# A nanobody against a bacterial nuclease domain-containing protein

The target was the bacterial Phage-Barnase-EndoU-ColicinE5/D-RelE like nuclease 2 domain-containing protein, possibly a single domain of it.

Target sequence: MDTVISVDGVPIRLTEERWFHIVENLDDMAGHYDDVLETVADPDLVLPGYRGSLIAVRNYGRKRYLFAIYRQVSCDDGFVITAYFDSKINRKRAIWKKT

Starting nanobody (VHH), numbered sequentially rather than by an antibody scheme: DVQLVESGGGLVQAGGSLRVSCAASGRTSSVRAMGWFRQAPGKEREFVAAIYWSGGSTYYADSVKGRFTISRDSAKNTVYLQMNSLKPEDTAVYYCAATSATRVSRIGKVDSYGYWGQGTQVTVSS

This is the structural model for those sequences.
Amino acid sequence: MDTVISVDGVPIRLTEERWFHIVENLDDMAGHYDDVLETVADPDLVLPGYRGSLIAVRNYGRKRYLFAIYRQVSCDDGFVITAYFDSKINRKRAIWKKT
Amino acid sequence: DVQLVESGGGLVQAGGSLRVSCAASGRTSSVRAMGWFRQAPGKEREFVAAIYWSGGSTYYADSVKGRFTISRDSAKNTVYLQMNSLKPEDTAVYYCAATSATRVSRIGKVDSYGYWGQGTQVTVSS
Repeated sequence: MDTVISVDGVPIRLTEERWFHIVENLDDMAGHYDDVLETVADPDLVLPGYRGSLIAVRNYGRKRYLFAIYRQVSCDDGFVITAYFDSKINRKRAIWKKT
Repeated sequence: DVQLVESGGGLVQAGGSLRVSCAASGRTSSVRAMGWFRQAPGKEREFVAAIYWSGGSTYYADSVKGRFTISRDSAKNTVYLQMNSLKPEDTAVYYCAATSATRVSRIGKVDSYGYWGQGTQVTVSS
């Protein structure tokens, strides 16, 4: 398990259970464990997600954006729910952008 | 490309207090956290405290918890270490350091810090 600090300053955990779930369901995520952590810690932008979750998005080139969905449970705890690559992003929905 | 300049070291009596500062300049946008390490004569450089730029989460070595407080002024790119209840064993050169490392487990690891100041001497007399 590894922890990174979100753009809101909240510690976000990526557990082994969540990571195995991600790669079990999304074959193209294998090998991107560190990229998920980097995306939560240093995104290009953050979008609102389903039911109060947050989506950190980072550009990995060639129209590949990594989307890391996470939840902030408190000011001192949060966790990664899932992650995936996508080529399309709605920047107008961003609630935070890297300057 | 990141320059770190410490100040505020000196001589102080045991039980006293001292505040050291570290100003960062240059290409600081990649810096995720800044911290303090110290090195006493004949010993390895050891972690003291660190603070993240985002959210200001703080981390301390067990030997200084409750006595030392790290803080930051983001407008000045400056980190402070307030050292209270000083003991002779706190005598060391105190180094400011900066890291781009993202994992919290690495915050106390010397090897995770790519930028270092020149150090400031803190001497605690008995």

Every structure and outcome described here was a computed prediction, with nothing measured in a laboratory.

## The CDR2 loop and position 103 of CDR3

All told, the first candidate, p.Ser54Ala, was predicted to bind about as well as the starting design. In the binder's CDR2, Ser54 had hydrogen-bonded to the backbone of target Ser6 and Val7. Alanine, lacking the hydroxyl, only grazed target Ile5, Ser6 and Gly9. The hydrogen bonds apparently added little, perhaps because water could satisfy the same groups. Serine was retained.

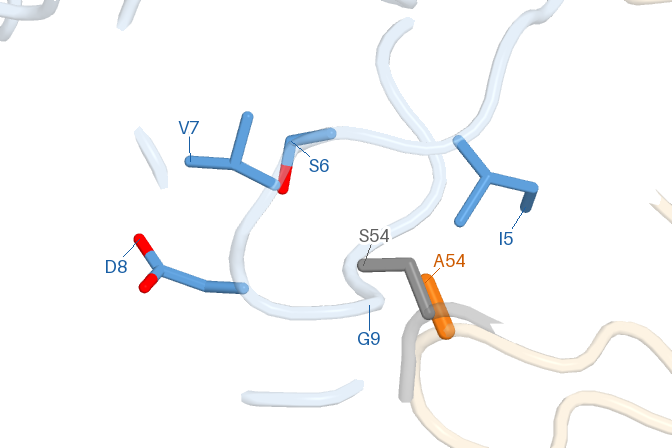
The p.Ser54Ala replacement, with the old side chain in gray, the new one in orange and target residues Ile5 to Gly9 in blue. In every panel, a dashed line is a polar contact in that particular model; some don't hold up in repeat predictions, and the text doesn't count them.

The p.Arg103Ile change in CDR3 hurt predicted binding. The binder's Arg103 had formed salt bridges with target Asp2 and Asp34 while resting against Asp2 and Leu37, thus spanning a strand and a helix. With isoleucine, the nanobody could not be placed reliably on the target. A shorter, uncharged side chain was probably no substitute between the acidic groups.

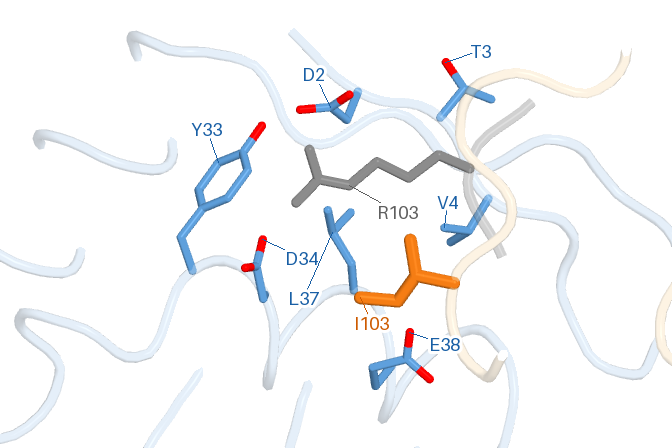
The p.Arg103Ile variant laid onto the earlier design's pose, near target Asp2, Asp34 and Leu37.

The p.Ser57Asn replacement left the binder's modelled hold on the target much as it was. Ser57 in CDR2 had made a hydrogen bond to the backbone of target Gly9, whereas asparagine only brushed Ile5, Gly9 and Pro11. That bond also seemed dispensable, but the larger polar side chain offered no advantage and was not adopted.

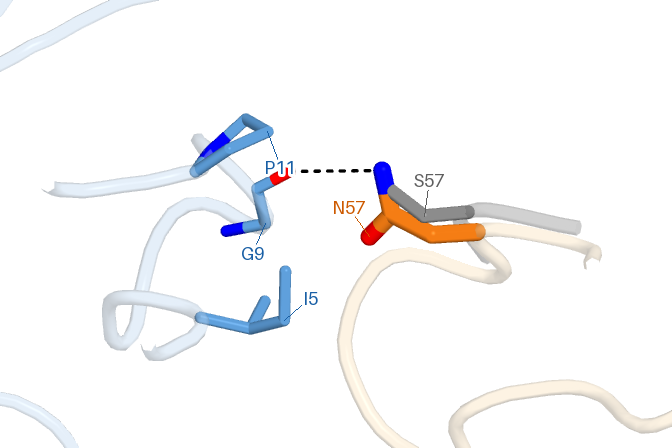
The p.Ser57Asn replacement beside target Ile5, Gly9 and Pro11.

Set against the starting design, the p.Tyr52Asp candidate was inferior in predicted binding. The binder's Tyr52 had lain against Ile5 on a target strand, and with aspartate no convincing complex emerged. A small carboxylate, costly to strip of water, was presumably a poor partner for that hydrocarbon side chain.

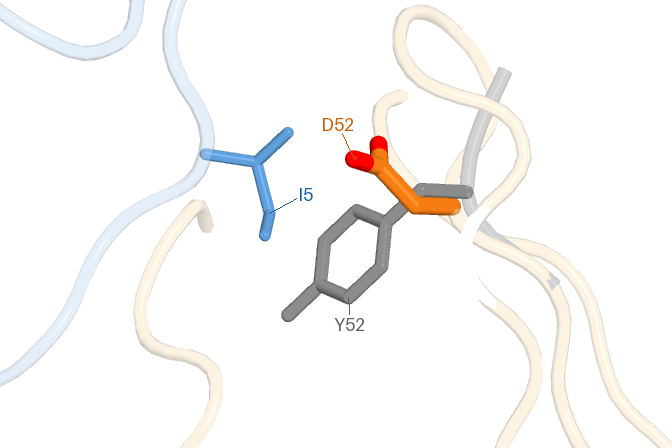
The p.Tyr52Asp variant superimposed on the earlier design's pose, with target Ile5.

Binding was computed for p.Arg103His, which weakened it. The arginine's salt bridges to target Asp2 and Asp34 gave way to an uncertain binding arrangement. Histidine is polar, but shorter and mostly uncharged at neutral pH. Together with the isoleucine result, this suggested that the site called for reach, positive charge or both.

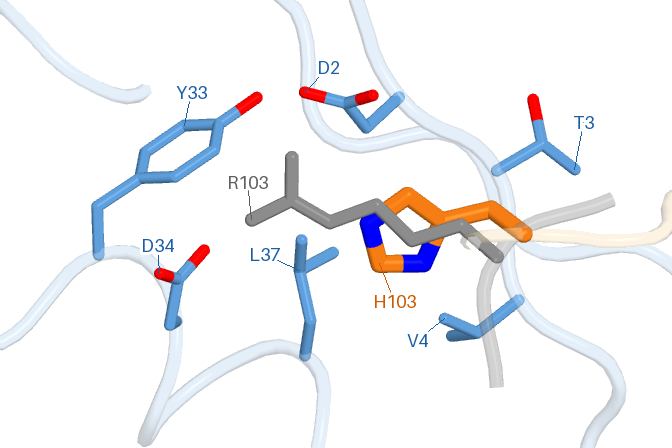
The p.Arg103His replacement among target residues including Asp2, Asp34 and Leu37.

## Positions 32 and 57 in CDR1 and CDR2

For p.Arg32Gly, the predicted change in binding was a decrease. Arg32 in the binder's CDR1 had made only glancing contact with target Ala41 and Asp42, yet the glycine candidate had no dependable placement. Such light contacts did not explain the loss, although glycine may have made the loop more flexible. The starting sequence remained the best design so far.

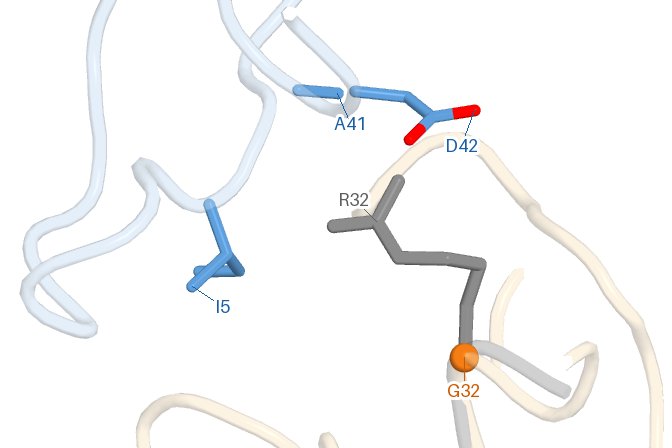
The p.Arg32Gly variant laid onto the earlier design's pose, with target Ile5, Ala41 and Asp42.

Overall, the p.Ser57Leu candidate was predicted to bind more strongly, and it became the best design so far. The binder gave up serine's hydrogen bond to target Gly9 and instead settled a leucine against target Pro11. Covering the nonpolar proline ring was probably worth more than the contacts that serine or asparagine had offered.

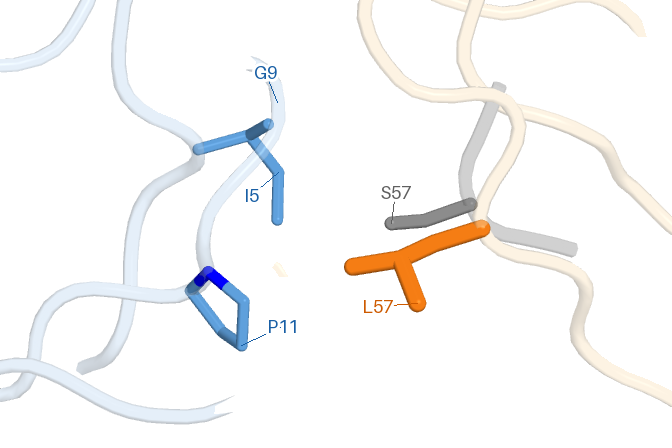
The p.Ser57Leu replacement beside target Ile5, Gly9 and Pro11.

## Along the target's strands

The p.Val104Ile change, made on the design carrying Leu57, greatly hurt predicted binding. Val104 in CDR3 had joined target Thr3 through a backbone-to-backbone hydrogen bond and nestled against Thr3, Val4 and Ile5. Isoleucine added just a methylene group, yet left no well-defined complex. With the backbones so close, there may have been no room for it.

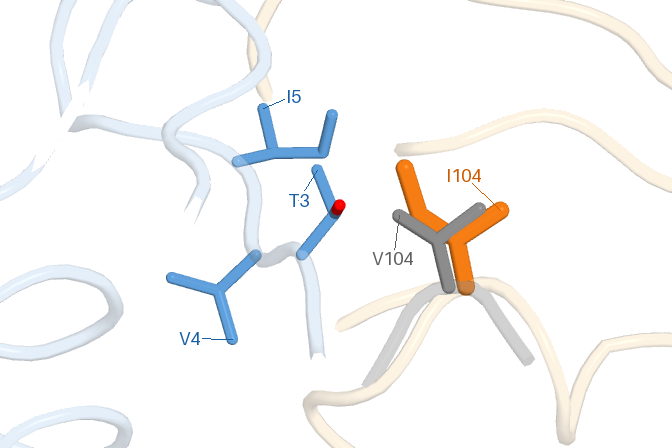
The p.Val104Ile replacement next to target Thr3, Val4 and Ile5.

The p.Leu57Asp replacement left the modelled hold looser than in the best design so far. The binder's leucine had covered target Pro11, while the aspartate candidate could not be positioned with confidence. A charge beside the proline ring was likely unfavorable, consistent with a site that preferred leucine and merely tolerated neutral polar residues.

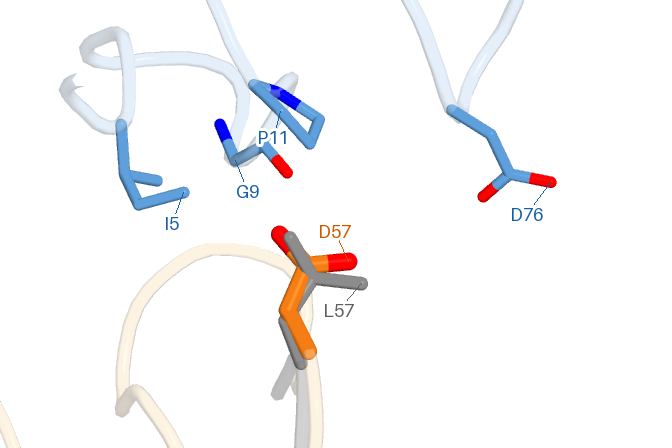
The p.Leu57Asp replacement with target Ile5, Gly9, Pro11 and Asp76.

Compared with the best design so far, p.Val104Leu was far inferior in predicted binding. Valine's fit along target Thr3, Val4 and Ile5 was replaced by no trustworthy arrangement. Leucine is as large as isoleucine but branches farther from the backbone, so relocating the extra bulk evidently did not help. Hydrophobic character alone seemed insufficient here.

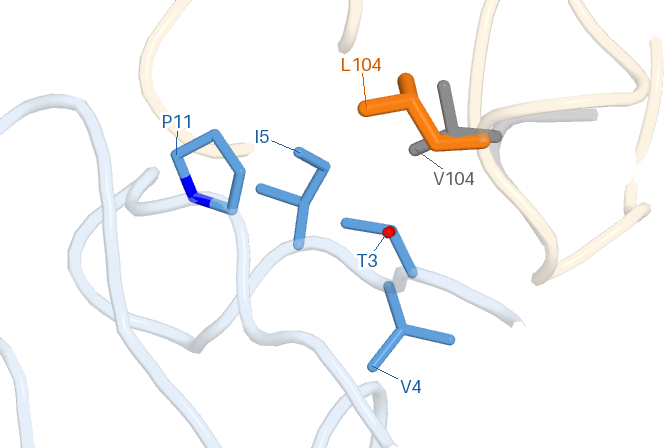
The p.Val104Leu replacement with target Thr3, Val4, Ile5 and Pro11.

Binding was modelled for p.Ser105Leu, which impaired it severely. The binder's Ser105 had only skimmed target Asp2, and with leucine the binding mode became uncertain. That faint contact did not account for so large an effect. Leucine might have crowded the acidic residue or disturbed the adjoining stretch of CDR3.

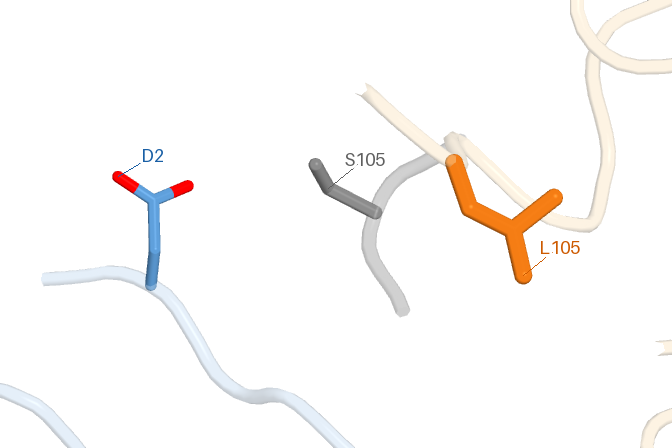
The p.Ser105Leu variant overlaid on the earlier design's pose, near target Asp2.

## Around target Ala41 and Ile5

For p.Thr102Pro, the computed change in binding was an increase, and the replacement was carried forward with Leu57. Thr102 in CDR3 had leaned on Ala41 of the target's helix, whereas proline made only light contact with target Thr3 and Val4.

The gains appeared in CDR1. Binder Ser29 came to rest against target Lys98, and Ser30 formed hydrogen bonds to target Asp42 and Lys98, although Arg32 lost its packing against Ala41. Proline restricts the backbone, so it may have acted indirectly, by shaping CDR3 and adjusting how the nanobody sat.

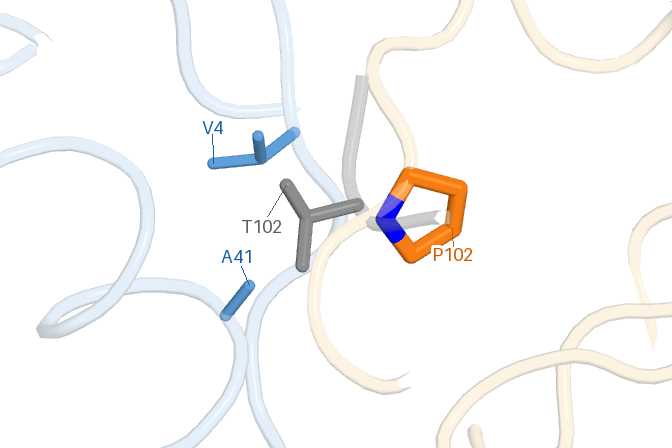
The p.Thr102Pro replacement with target Val4 and Ala41.

All told, the p.Tyr52Leu candidate was expected to bind far more weakly than the best design so far. Where the binder's tyrosine had met target Ile5, leucine yielded no reliable complex. Since both aspartate and a nonpolar residue had fallen short, the position seemed to need something more particular to tyrosine, such as its ring or hydroxyl.

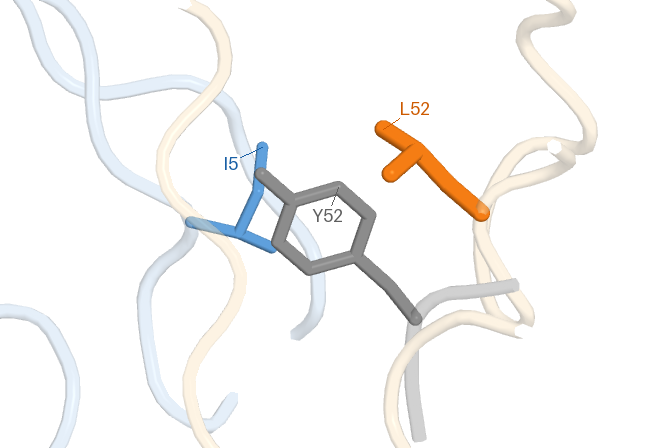
The p.Tyr52Leu replacement beside target Ile5.

The p.Arg32Leu change greatly helped predicted binding, joining Leu57 and Pro102 in the best design so far. Just before it, binder Arg32 had a hydrogen bond to the backbone of target Ala41, a salt bridge with Asp42 and contact with Trp96, but also lay near the like charge of target Lys98. Leucine instead fitted against Ala41 and Asp42.

In CDR3, Pro102 gained packing against target Leu37 and Glu38, and Val104 against target Val4, while binder Ala101 lost its contact with Glu38. Relief of charge repulsion and closer seating plausibly outweighed the lost salt bridge. Glycine had also removed the charge, on an earlier design, and its poorer result suggested that leucine's nonpolar bulk mattered too.

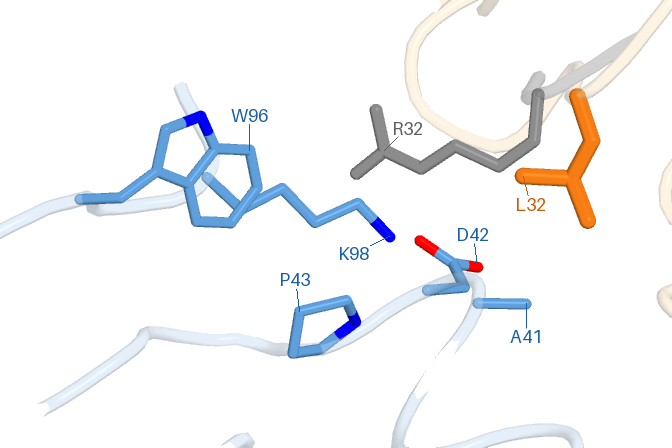
The p.Arg32Leu replacement among target Ala41, Asp42, Pro43, Trp96 and Lys98.

The p.Val31Thr replacement left the predicted hold essentially unchanged and was not kept. Neither valine nor the similarly shaped threonine made a persistent target contact from this CDR1 position. Although next to Leu32 in the binder, the added hydroxyl apparently had little bearing on the interface.

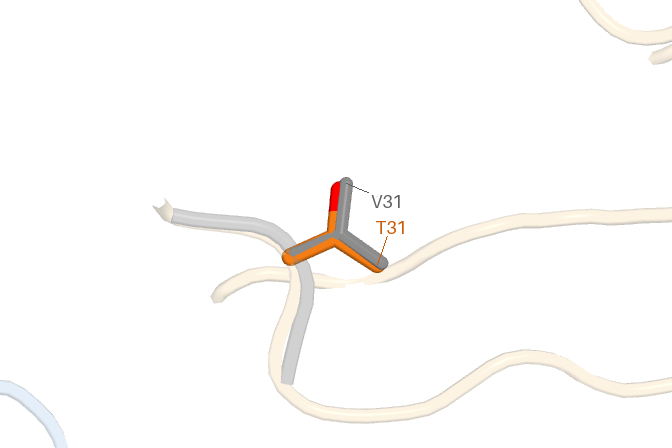
The p.Val31Thr replacement, with no target residue close enough to be drawn.

Set against the best design so far, p.Tyr52Phe was markedly inferior in computed binding. Phenylalanine still lay against target Ile5, but binder Ser30 lost its hydrogen bonds to target Asp42 and Lys98, and Pro102 parted from target Leu37. Only the hydroxyl had been removed, so it appeared important, perhaps in supporting the binder's loops. The local contact with Ile5 did not reveal why.

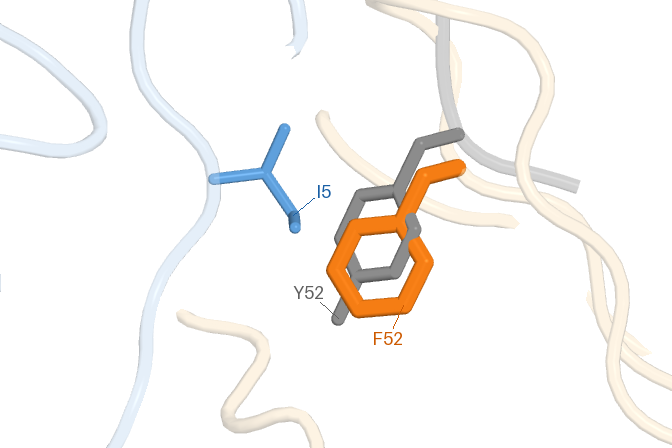
The p.Tyr52Phe replacement beside target Ile5.

## CDR1 and CDR3 across the helix and strand

Binding was predicted for p.Pro102Ile, which reduced it sharply. Isoleucine kept proline's contacts with target Leu37 and Glu38 and added Val4 and Ala41. However, binder Leu32 lost its packing against Ala41, and Ser30 its hydrogen bonds to target Asp42 and Lys98. The larger residue may have displaced CDR1, gaining local contact at the expense of the wider interface.

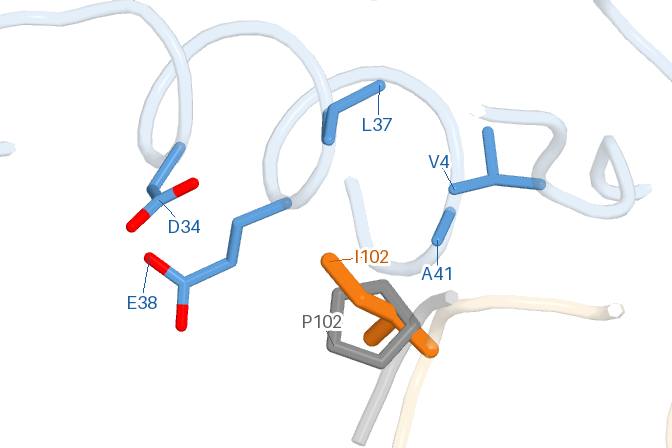
The p.Pro102Ile replacement with target Val4, Asp34, Leu37, Glu38 and Ala41.

For p.Leu32Asn, the modelled change in binding was a large decrease. Asparagine hydrogen-bonded to target Asp42 in place of leucine's packing against Ala41 and Asp42. Binder Pro102 also lost contact with target Leu37 and Glu38, as did Val104 with target Val4. As with arginine, a polar link to Asp42 seemed less useful than a nonpolar fit that let CDR3 sit closely.

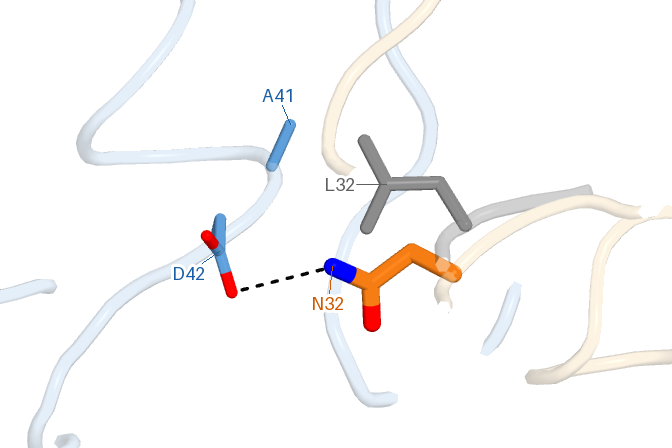
The p.Leu32Asn replacement beside target Ala41 and Asp42.

Overall, the p.Val104Asn candidate was predicted to bind much more weakly. The binder's valine had paired with the backbone of target Thr3 and fitted against Thr3, Val4 and Ile5, while asparagine produced no credible placement. Though close to valine in size, it is polar and less suited to an extended backbone. Alongside the isoleucine and leucine results, this implied a need for both valine's shape and its nonpolar surface.

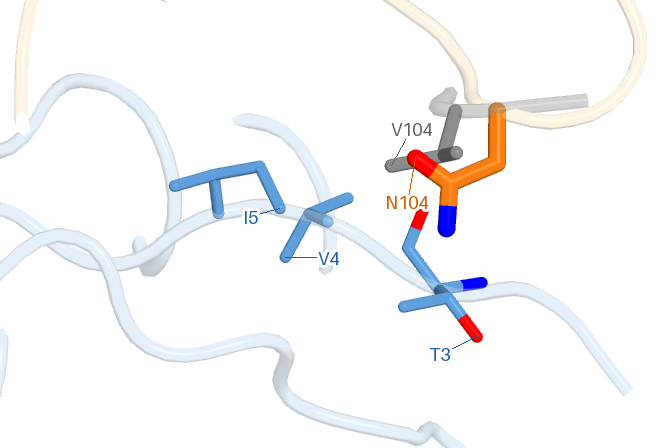
The p.Val104Asn variant laid onto the earlier design's pose, with target Thr3, Val4 and Ile5.

## The assembled interface

The best design overall combined p.Ser57Leu, p.Thr102Pro and p.Arg32Leu. It was predicted to bind far better than the starting nanobody, and its interface was modelled with confidence.

Final sequence: DVQLVESGGGLVQAGGSLRVSCAASGRTSSVLAMGWFRQAPGKEREFVAAIYWSGGLTYYADSVKGRFTISRDSAKNTVYLQMNSLKPEDTAVYYCAATSAPRVSRIGKVDSYGYWGQGTQVTVSS

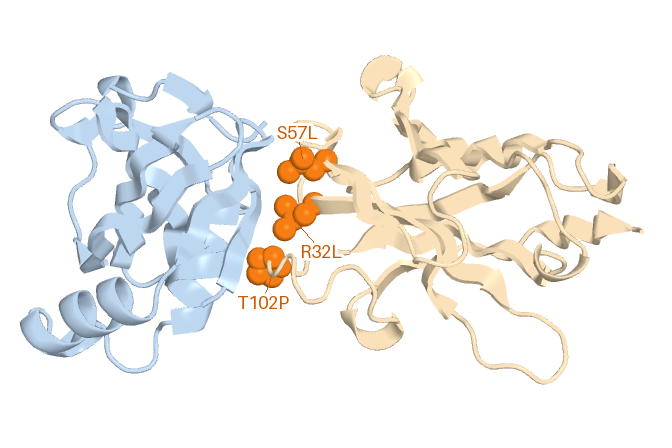
The whole final complex, with the target in pale blue, the binder in pale orange and the side chains that differ from the start as orange spheres.

The predictions favored a binder that engaged the target's strands and helix together. Along the strands, they called for a compact valine at binder position 104, backbone-paired with target Thr3, a tyrosine at 52 against target Ile5, and a nonpolar leucine at 57 over target Pro11. Arginine at 103 supplied the reach and charge to bridge target Asp2 and Asp34. Near the helix, they favored proline at 102 against target Leu37 and Glu38 and leucine at 32 against target Ala41 and Asp42, with binder Ser30 hydrogen-bonding to Asp42 and Lys98.

Binder positions 31 and 54 tolerated the conservative replacements tried. The predictions argued against larger or polar residues at 104, aspartate at 57, a bulky leucine at 105, isoleucine at 102, and glycine or polar residues at 32. They also disfavored giving up Arg103 or Tyr52, even when the tyrosine lost only its hydroxyl.